A histidine sits on one of this target's helices, with a phenylalanine, a valine and an arginine nearby. Together with a neighbouring helix rich in leucines, they form the site for a 65-residue, three-helix minibinder. The target is an AraC family transcriptional regulator from Pseudomonas saudiphocaensis, possibly just one domain of it.

Target: MHPCLKDETVRQVLLNDIMNTLFSGLEALGHVKPHNPGQFVHRHIVERAKEYILSCKDQPPTVLELCQELRVARRTLHYAFQKVLSINPVTFLRYVRLHGARQEILAASGSELISDIAARWGFWHLGMFGTYYKALFGETPSATMRRDFPNADYRTRLLSTK

Starting binder: HSEEEEREVLEELMEAVREFKEALANGGPSSEEIYRHLRRIRRLAEEMYRLTGDVIYEALAEMAS

Predicted complex (target, then binder):
Amino acid sequence: MHPCLKDETVRQVLLNDIMNTLFSGLEALGHVKPHNPGQFVHRHIVERAKEYILSCKDQPPTVLELCQELRVARRTLHYAFQKVLSINPVTFLRYVRLHGARQEILAASGSELISDIAARWGFWHLGMFGTYYKALFGETPSATMRRDFPNADYRTRLLSTK
Amino acid sequence: HSEEEEREVLEELMEAVREFKEALANGGPSSEEIYRHLRRIRRLAEEMYRLTGDVIYEALAEMAS
């Protein structure tokens, strides 16, 4: 392994040097974007993360799995999400899990315990699940279970523009 | 991926960046010369992405497109 790629601090210096040089070249061509060059990289990271999350059919990945897939440090992923979406990756993935749980609650129509559905989506503390759920959807999980429900592709809408 | 191949490509990429910086510092490269440097850096960044999977190299290649 190249020593520079192994040392994260050295790696960051090398990548920043490449990025700033490319930006200078684009400036000389008159193609300059008004913001710093890091914004382009941040948007790319977020879009690749969304694509990977969408590809995970049964459950979304953990933050660690996302970092491993994209080959980026956790701090880099966190910063990209903050800059592009104004939320951190943990919160974003929680929203994806809440949407998954909601779809199963709608499909169950009372045939399954809300606690069992929540546990499948990684919510082990029902009080917290209810709090997060109501904050995101504006109603309790029980209220959702009692509704007539449409079929909706919520993951595609959540991961596209939001 | 071969650590030796990764090292060789990284060295080529850093050399390409050094040469581009020198050209820009002289203050006179034509648009054609700038595009030539960008294309070389793009190819090397794409190869680094292929070898490492690091999406930052993919982003840099896209920036150089």

All structures and outcomes here are computed predictions, and none has been confirmed by experiment. Every change is made to the binder, and each design is compared with the reference, the best design up to that point.

## Design 1: Phe20Asn

Good or bad for binding: Phe20Asn?

Prediction: Very bad.

Phe20, on the binder's first helix, rests against the target's Thr21 and Gly25. With asparagine, the model cannot place the binder reliably. Glycine has no side chain to cover the helix surface, and a small polar amide may be a poor substitute for the ring lying over it.

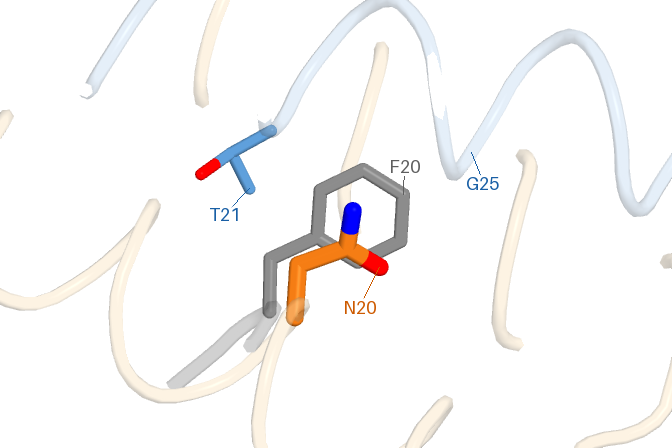
Phe20Asn beside target Thr21 and Gly25, with the old side chain gray, the new one orange and target residues blue. These views use one predicted model apiece and draw its polar contacts as dashes; the text counts only contacts that most of the models share.

## Design 2: Asp54Asn

Is the Asp54Asn variant worth pursuing for binding?

Prediction: Yes, it binds better.

Asp54, in the loop before the binder's third helix, forms a salt bridge with target Arg11 and touches Arg71. Asparagine gives up the bridge, keeps the Arg71 contact and hydrogen bonds to that residue's backbone. Its amide can donate a hydrogen bond, which a carboxylate cannot, and that may explain the gain. This design becomes the reference.

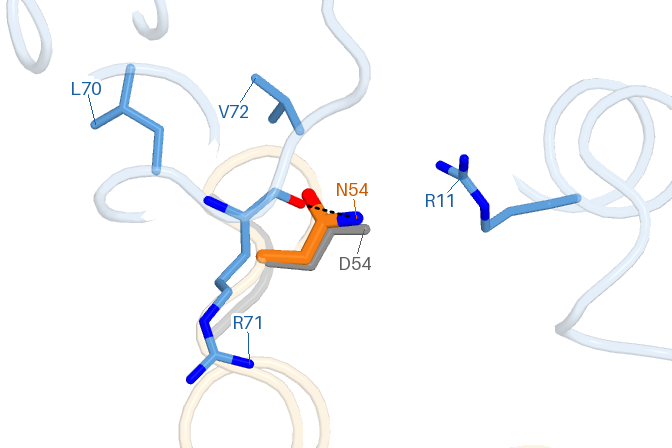
Asp54Asn with target Arg11, Leu70, Arg71 and Val72.

## Design 3: Leu24Gln, Ile56Phe, Met63Phe

If we make Leu24Gln, Ile56Phe and Met63Phe, do we lose affinity?

Prediction: Yes, affinity falls sharply.

In the reference, Leu24 covers target Ser24 and Gly25. On the third helix, Ile56 meets target Leu15, Val41 and Val72, while Met63 meets Met19, Leu22, Pro37 and Phe40. The variant yields no dependable complex. Rigid rings may crowd these hydrophobic patches, but no single change can be blamed.

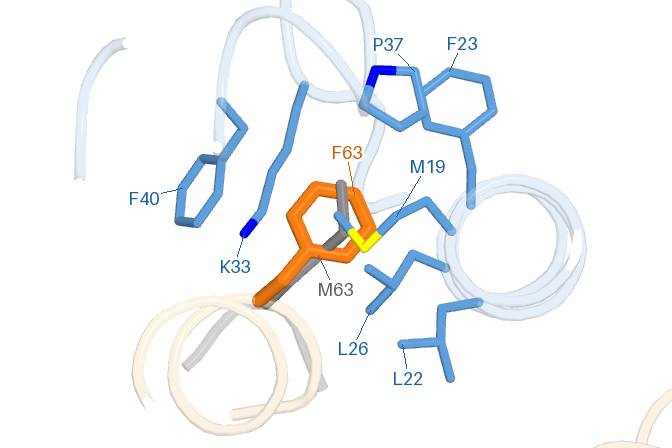
Met63Phe among target residues including Met19, Leu22, Pro37 and Phe40.

## Design 4: Glu11Ser, Phe20Ser, Ile41Phe

Is the variant with Glu11Ser, Phe20Ser and Ile41Phe likely to gain or lose affinity?

Prediction: Likely to lose a great deal.

Glu11 only grazes target His2, and neither new serine holds a contact. Phe41, on the second helix, touches target Leu22 as isoleucine did. Meanwhile, the binder's Lys21 and Leu24 slip off target Thr21 and Gly25. Losing the ring at 20 plausibly loosens this stretch, though it is not tested alone here.

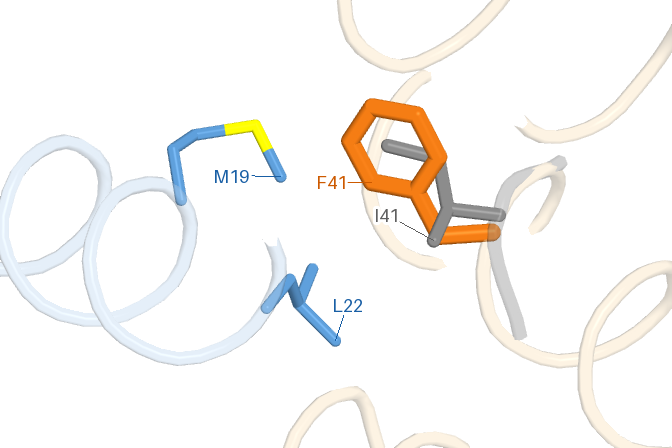
Ile41Phe near target Met19 and Leu22, with the old binder laid onto the new pose.

## Design 5: Glu62Asp

Is the Glu62Asp variant a weaker or stronger partner for the target?

Prediction: Apparently neither.

Glu62, on the third helix, leans on target Phe40 and hydrogen bonds to His44. The shorter aspartate keeps only the Phe40 contact, suggesting that this hydrogen bond contributes little. The reference keeps Glu62.

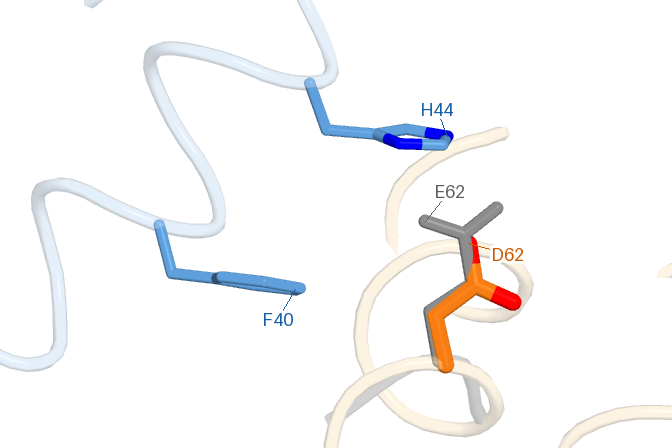
Glu62Asp beside target Phe40 and His44.

## Design 6: Phe20His

Good or bad for binding: Phe20His?

Prediction: Bad, by a wide margin.

Histidine offers target Thr21 and Gly25 another aromatic ring, but a polar one, and the binder finds no convincing placement. A ring alone is apparently not enough.

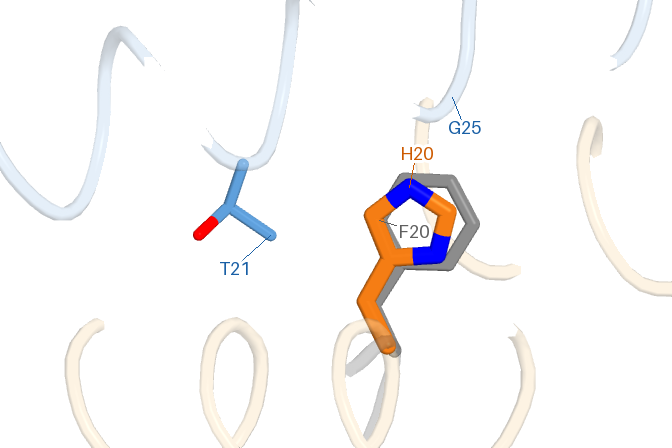
Phe20His next to target Thr21 and Gly25.

## Design 7: Val17Asn, Leu24Thr, Ser31Ile

Is the variant with Val17Asn, Leu24Thr and Ser31Ile worth pursuing for binding?

Prediction: No, it binds far worse.

Val17 normally nestles against target Ile18 and Thr21, Leu24 covers Ser24 and Gly25, and Ser31 just brushes Leu29. The new complex is too uncertain to read. Making the first helix's contact face more polar is a plausible cause, but the changes cannot be separated.

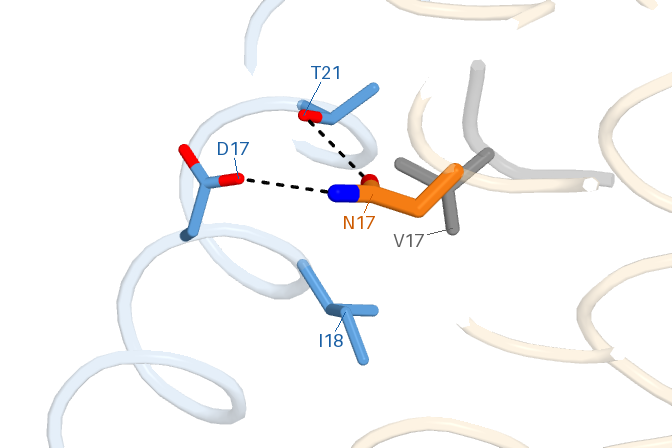
Val17Asn with target Asp17, Ile18 and Thr21.

## Design 8: Phe20Leu

If we make Phe20Leu, do we lose affinity?

Prediction: No, we gain it.

Leucine keeps the contact with target Thr21 and drops the one with Gly25, so the contacts alone do not explain the improvement. Set beside asparagine, serine and histidine, it suggests that position 20 needs a hydrophobic side chain, which need not be aromatic. Leu20 joins Asn54 in the new reference.

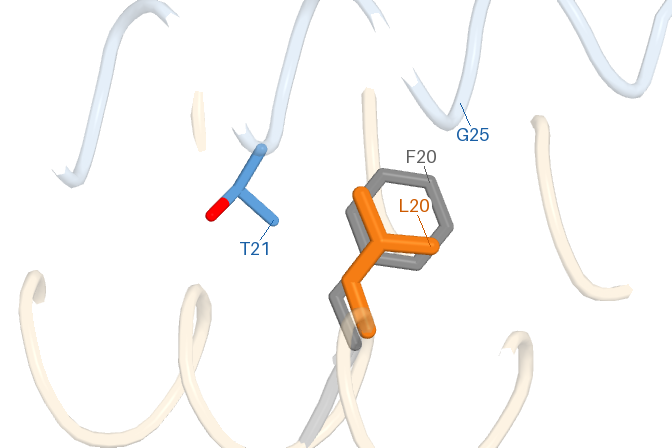
Phe20Leu beside target Thr21 and Gly25.

## Design 9: Glu11Gln, Lys21Arg, Glu58Ala

Is the variant with Glu11Gln, Lys21Arg and Glu58Ala likely to gain or lose affinity?

Prediction: Likely to lose it, and heavily.

Gln11 lets go of target His2. Arg21 preserves lysine's salt bridge to target Asp17 and hydrogen bonds to Thr21. Ala58 can make neither glutamate's hydrogen bond to target His44 nor its salt bridge to Arg48, and the binder's Ile56 pulls away from Val41 and Ile45. Removing Glu58 is the likeliest cause, though unproven.

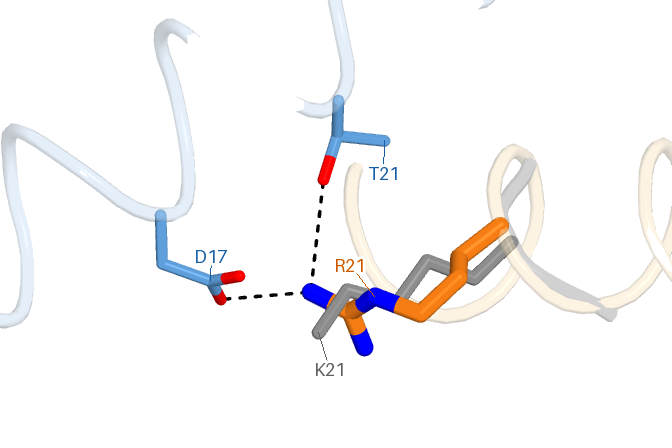
Lys21Arg with target Asp17 and Thr21.

## Design 10: Glu11Asn, Val55Glu, Ala59Tyr

Is the variant with Glu11Asn, Val55Glu and Ala59Tyr a weaker or stronger partner?

Prediction: Much weaker, it appears.

In the reference, Glu11 touches target His2, Val55 sits against Arg48 and Leu70, and Ala59 lies close to Val41 and His44. No trustworthy arrangement emerges for the variant. Tyrosine may be too large for alanine's space, or glutamate may be a poor neighbour for the target's leucine.

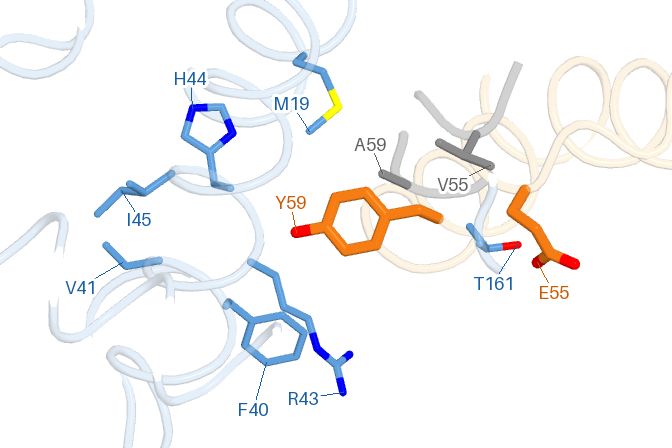
Ala59Tyr and Val55Glu near target residues including Phe40, Val41, His44 and Ile45.

## Design 11: Val55Ala

Good or bad for binding: Val55Ala?

Prediction: Decidedly bad.

At the start of the third helix, alanine retains valine's backbone hydrogen bond and contact with target Leu70. It no longer reaches Arg48, however, and the binder's Ile56 loses target Ile45. Valine's branched, nonpolar bulk seems to help seat this end of the helix.

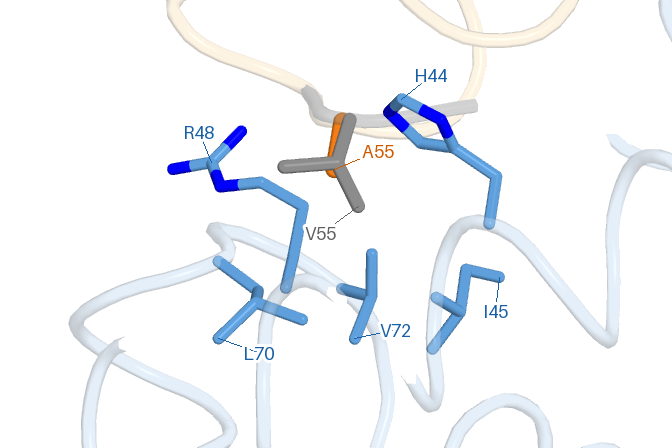
Val55Ala with target His44, Ile45, Arg48, Leu70 and Val72.

## Design 12: Glu3Met

Is the Glu3Met variant worth pursuing for binding?

Prediction: Not for binding; it's essentially unchanged.

Glu3, near the binder's N-terminus, only skims target Lys6, and methionine finds no lasting partner. The position seems too peripheral to matter much, and the reference stays as it is.

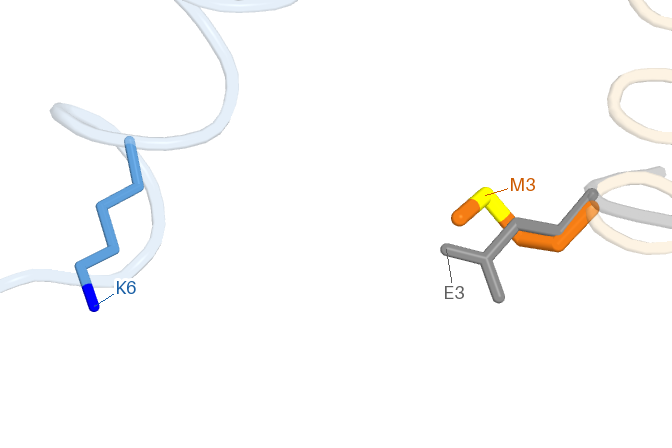
Glu3Met near target Lys6.

## Design 13: Val17Tyr, Leu24Met, Asn54Gln

If we make Val17Tyr, Leu24Met and Asn54Gln, do we lose affinity?

Prediction: Yes, affinity drops steeply.

The model cannot settle on a complex. Tyrosine may overfill valine's place against target Ile18 and Thr21, methionine may fit less well over Ser24 and Gly25, and the longer glutamine may miss the Arg71 backbone. Any of these could contribute.

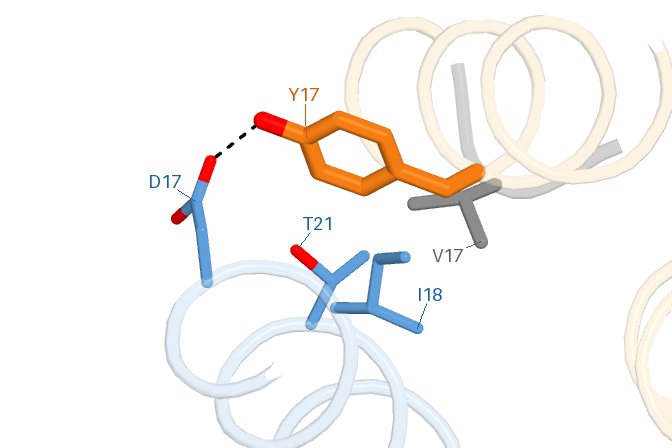
Val17Tyr beside target Asp17, Ile18 and Thr21.

## Design 14: Tyr35Arg, Ile56Gln, Met63Leu

Is the variant with Tyr35Arg, Ile56Gln and Met63Leu likely to gain or lose affinity?

Prediction: Likely to gain a great deal.

Arg35, on the second helix, keeps tyrosine's contact with target Leu29 but loses its hydrogen bond to His31. Gln56 preserves isoleucine's contacts with target Leu15, Val41, Ile45 and Val72 while adding a hydrogen bond to Gln12. Leu63 holds on to target Met19, Leu22 and Phe40 and exchanges Pro37 for Phe23 and Leu26. The binder's Glu62 leaves Phe40.

The added hydrogen bond and the leucine's hydrophobic fit are both plausible contributors, but the credit belongs to the set. All three changes enter the reference.

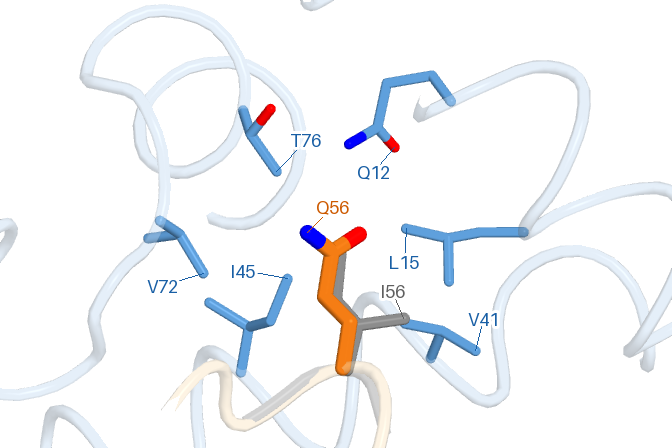
Ile56Gln among target Gln12, Leu15, Val41, Ile45, Val72 and Thr76.

## Design 15: Gln56Tyr

Is the Gln56Tyr variant a weaker or stronger partner for the target?

Prediction: Far weaker, it appears.

Tyrosine still touches target Leu15 and Val41 and hydrogen bonds to Asn16, but it loses Gln12, Ile45 and Val72. The binder's Val55 and Leu63 also part from target Arg48 and Met19, respectively. A pocket that accepts isoleucine and glutamine may be too tight for a ring, which also fits the design containing Phe56.

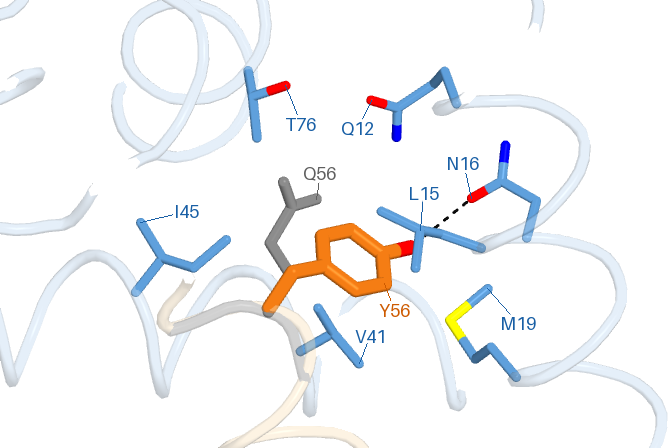
Gln56Tyr with target residues including Gln12, Leu15, Asn16, Val41 and Ile45.

## Design 16: Tyr49Trp

Good or bad for binding: Tyr49Trp?

Prediction: Neither good nor bad.

Tyr49, on the second helix, hydrogen bonds to target Arg48. Tryptophan makes no stable contact, but the binder's Glu62 picks up a salt bridge to that arginine, perhaps compensating. The reference keeps Tyr49.

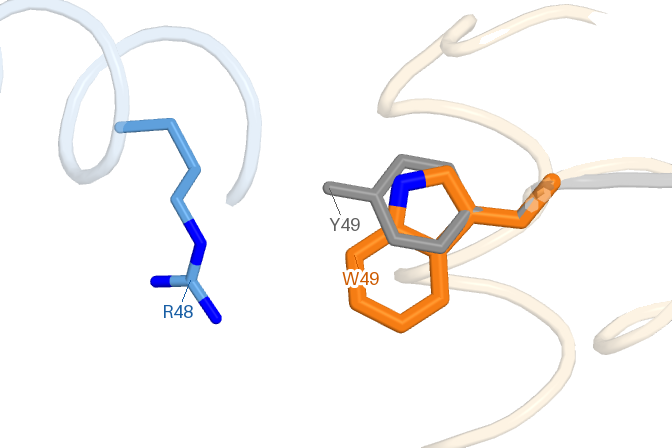
Tyr49Trp beside target Arg48.

## Design 17: Val17His

Is the Val17His variant worth pursuing for binding?

Prediction: No, it binds much worse.

Histidine keeps valine's contacts with target Ile18 and Thr21, reaches Asp17 and adds a hydrogen bond to Thr21. Yet the binder's Met14, Lys21 and Leu63 lose target Ile18, Thr21 and Met19, respectively. The larger, polar ring may wedge the helices apart. The designs containing Asn17 and Tyr17 are also consistent with a need for a compact hydrophobic residue.

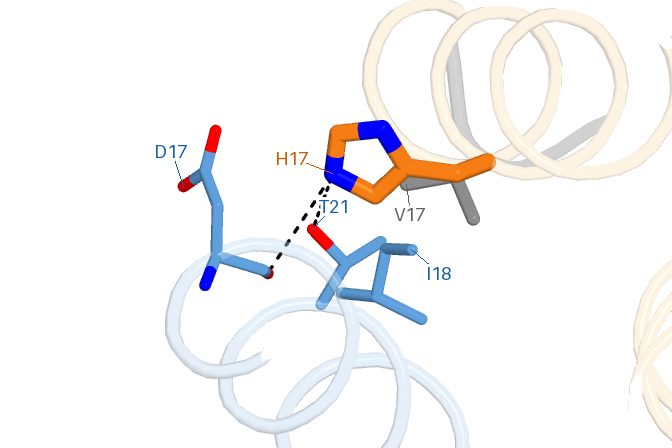
Val17His with target Asp17, Ile18 and Thr21.

## Design 18: Arg7Asn, Tyr49Glu, Ala64Leu

If we make Arg7Asn, Tyr49Glu and Ala64Leu, do we lose affinity?

Prediction: Yes, affinity falls a long way.

Asn7 touches target Met1 where arginine grazed Leu5, and Glu49 loses tyrosine's bond to Arg48. Leu64 adds target Leu26 to alanine's Leu22 contact, and the binder's Glu3 gains a salt bridge to Lys6. But the binder's Met14, Lys21 and Ile34 lose target Ile18, Thr21 and Ala28, respectively. Extra bulk at 64 may shift the bundle, though this change is never tested alone.

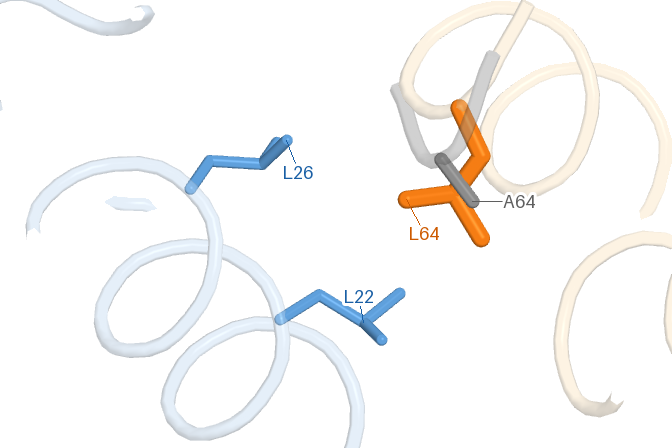
Ala64Leu beside target Leu22 and Leu26.

## What this target wants

The best design overall is design 14, carrying Phe20Leu, Tyr35Arg, Asp54Asn, Ile56Gln and Met63Leu. Its interface is modelled with confidence, and it is predicted to bind far better than the starting binder.

Final binder: HSEEEEREVLEELMEAVRELKEALANGGPSSEEIRRHLRRIRRLAEEMYRLTGNVQYEALAELAS

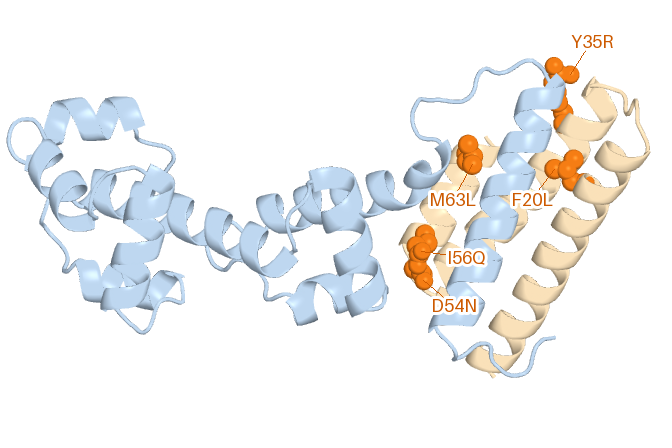
The final complex, with the target pale blue, the binder pale orange and side chains that differ from the start as orange spheres.

The predictions favor nonpolar side chains of modest size along the binder's first helix: valine at 17 and leucine at 20, facing the target around Ile18 and Thr21. Leu24 continues that face over target Gly25, although it is only ever changed alongside other residues.

Around the third helix, they favor asparagine at 54 for the target's Arg71 backbone and valine at 55 against Arg48 and Leu70. Gln56, bonding to target Gln12, and Leu63, among the hydrophobic residues around Leu22, are favored as a set with Arg35. Evidence from combined changes also suggests keeping Glu58 for target His44 and Arg48, and small alanines at 59 and 64. Positions 3, 49 and 62 tolerate the single changes tried.

The predictions argue against polar residues at 17 and 20, shrinking Val55, and an aromatic ring at 56. A new hydrogen bond appears to help this interface only when the surrounding packing survives.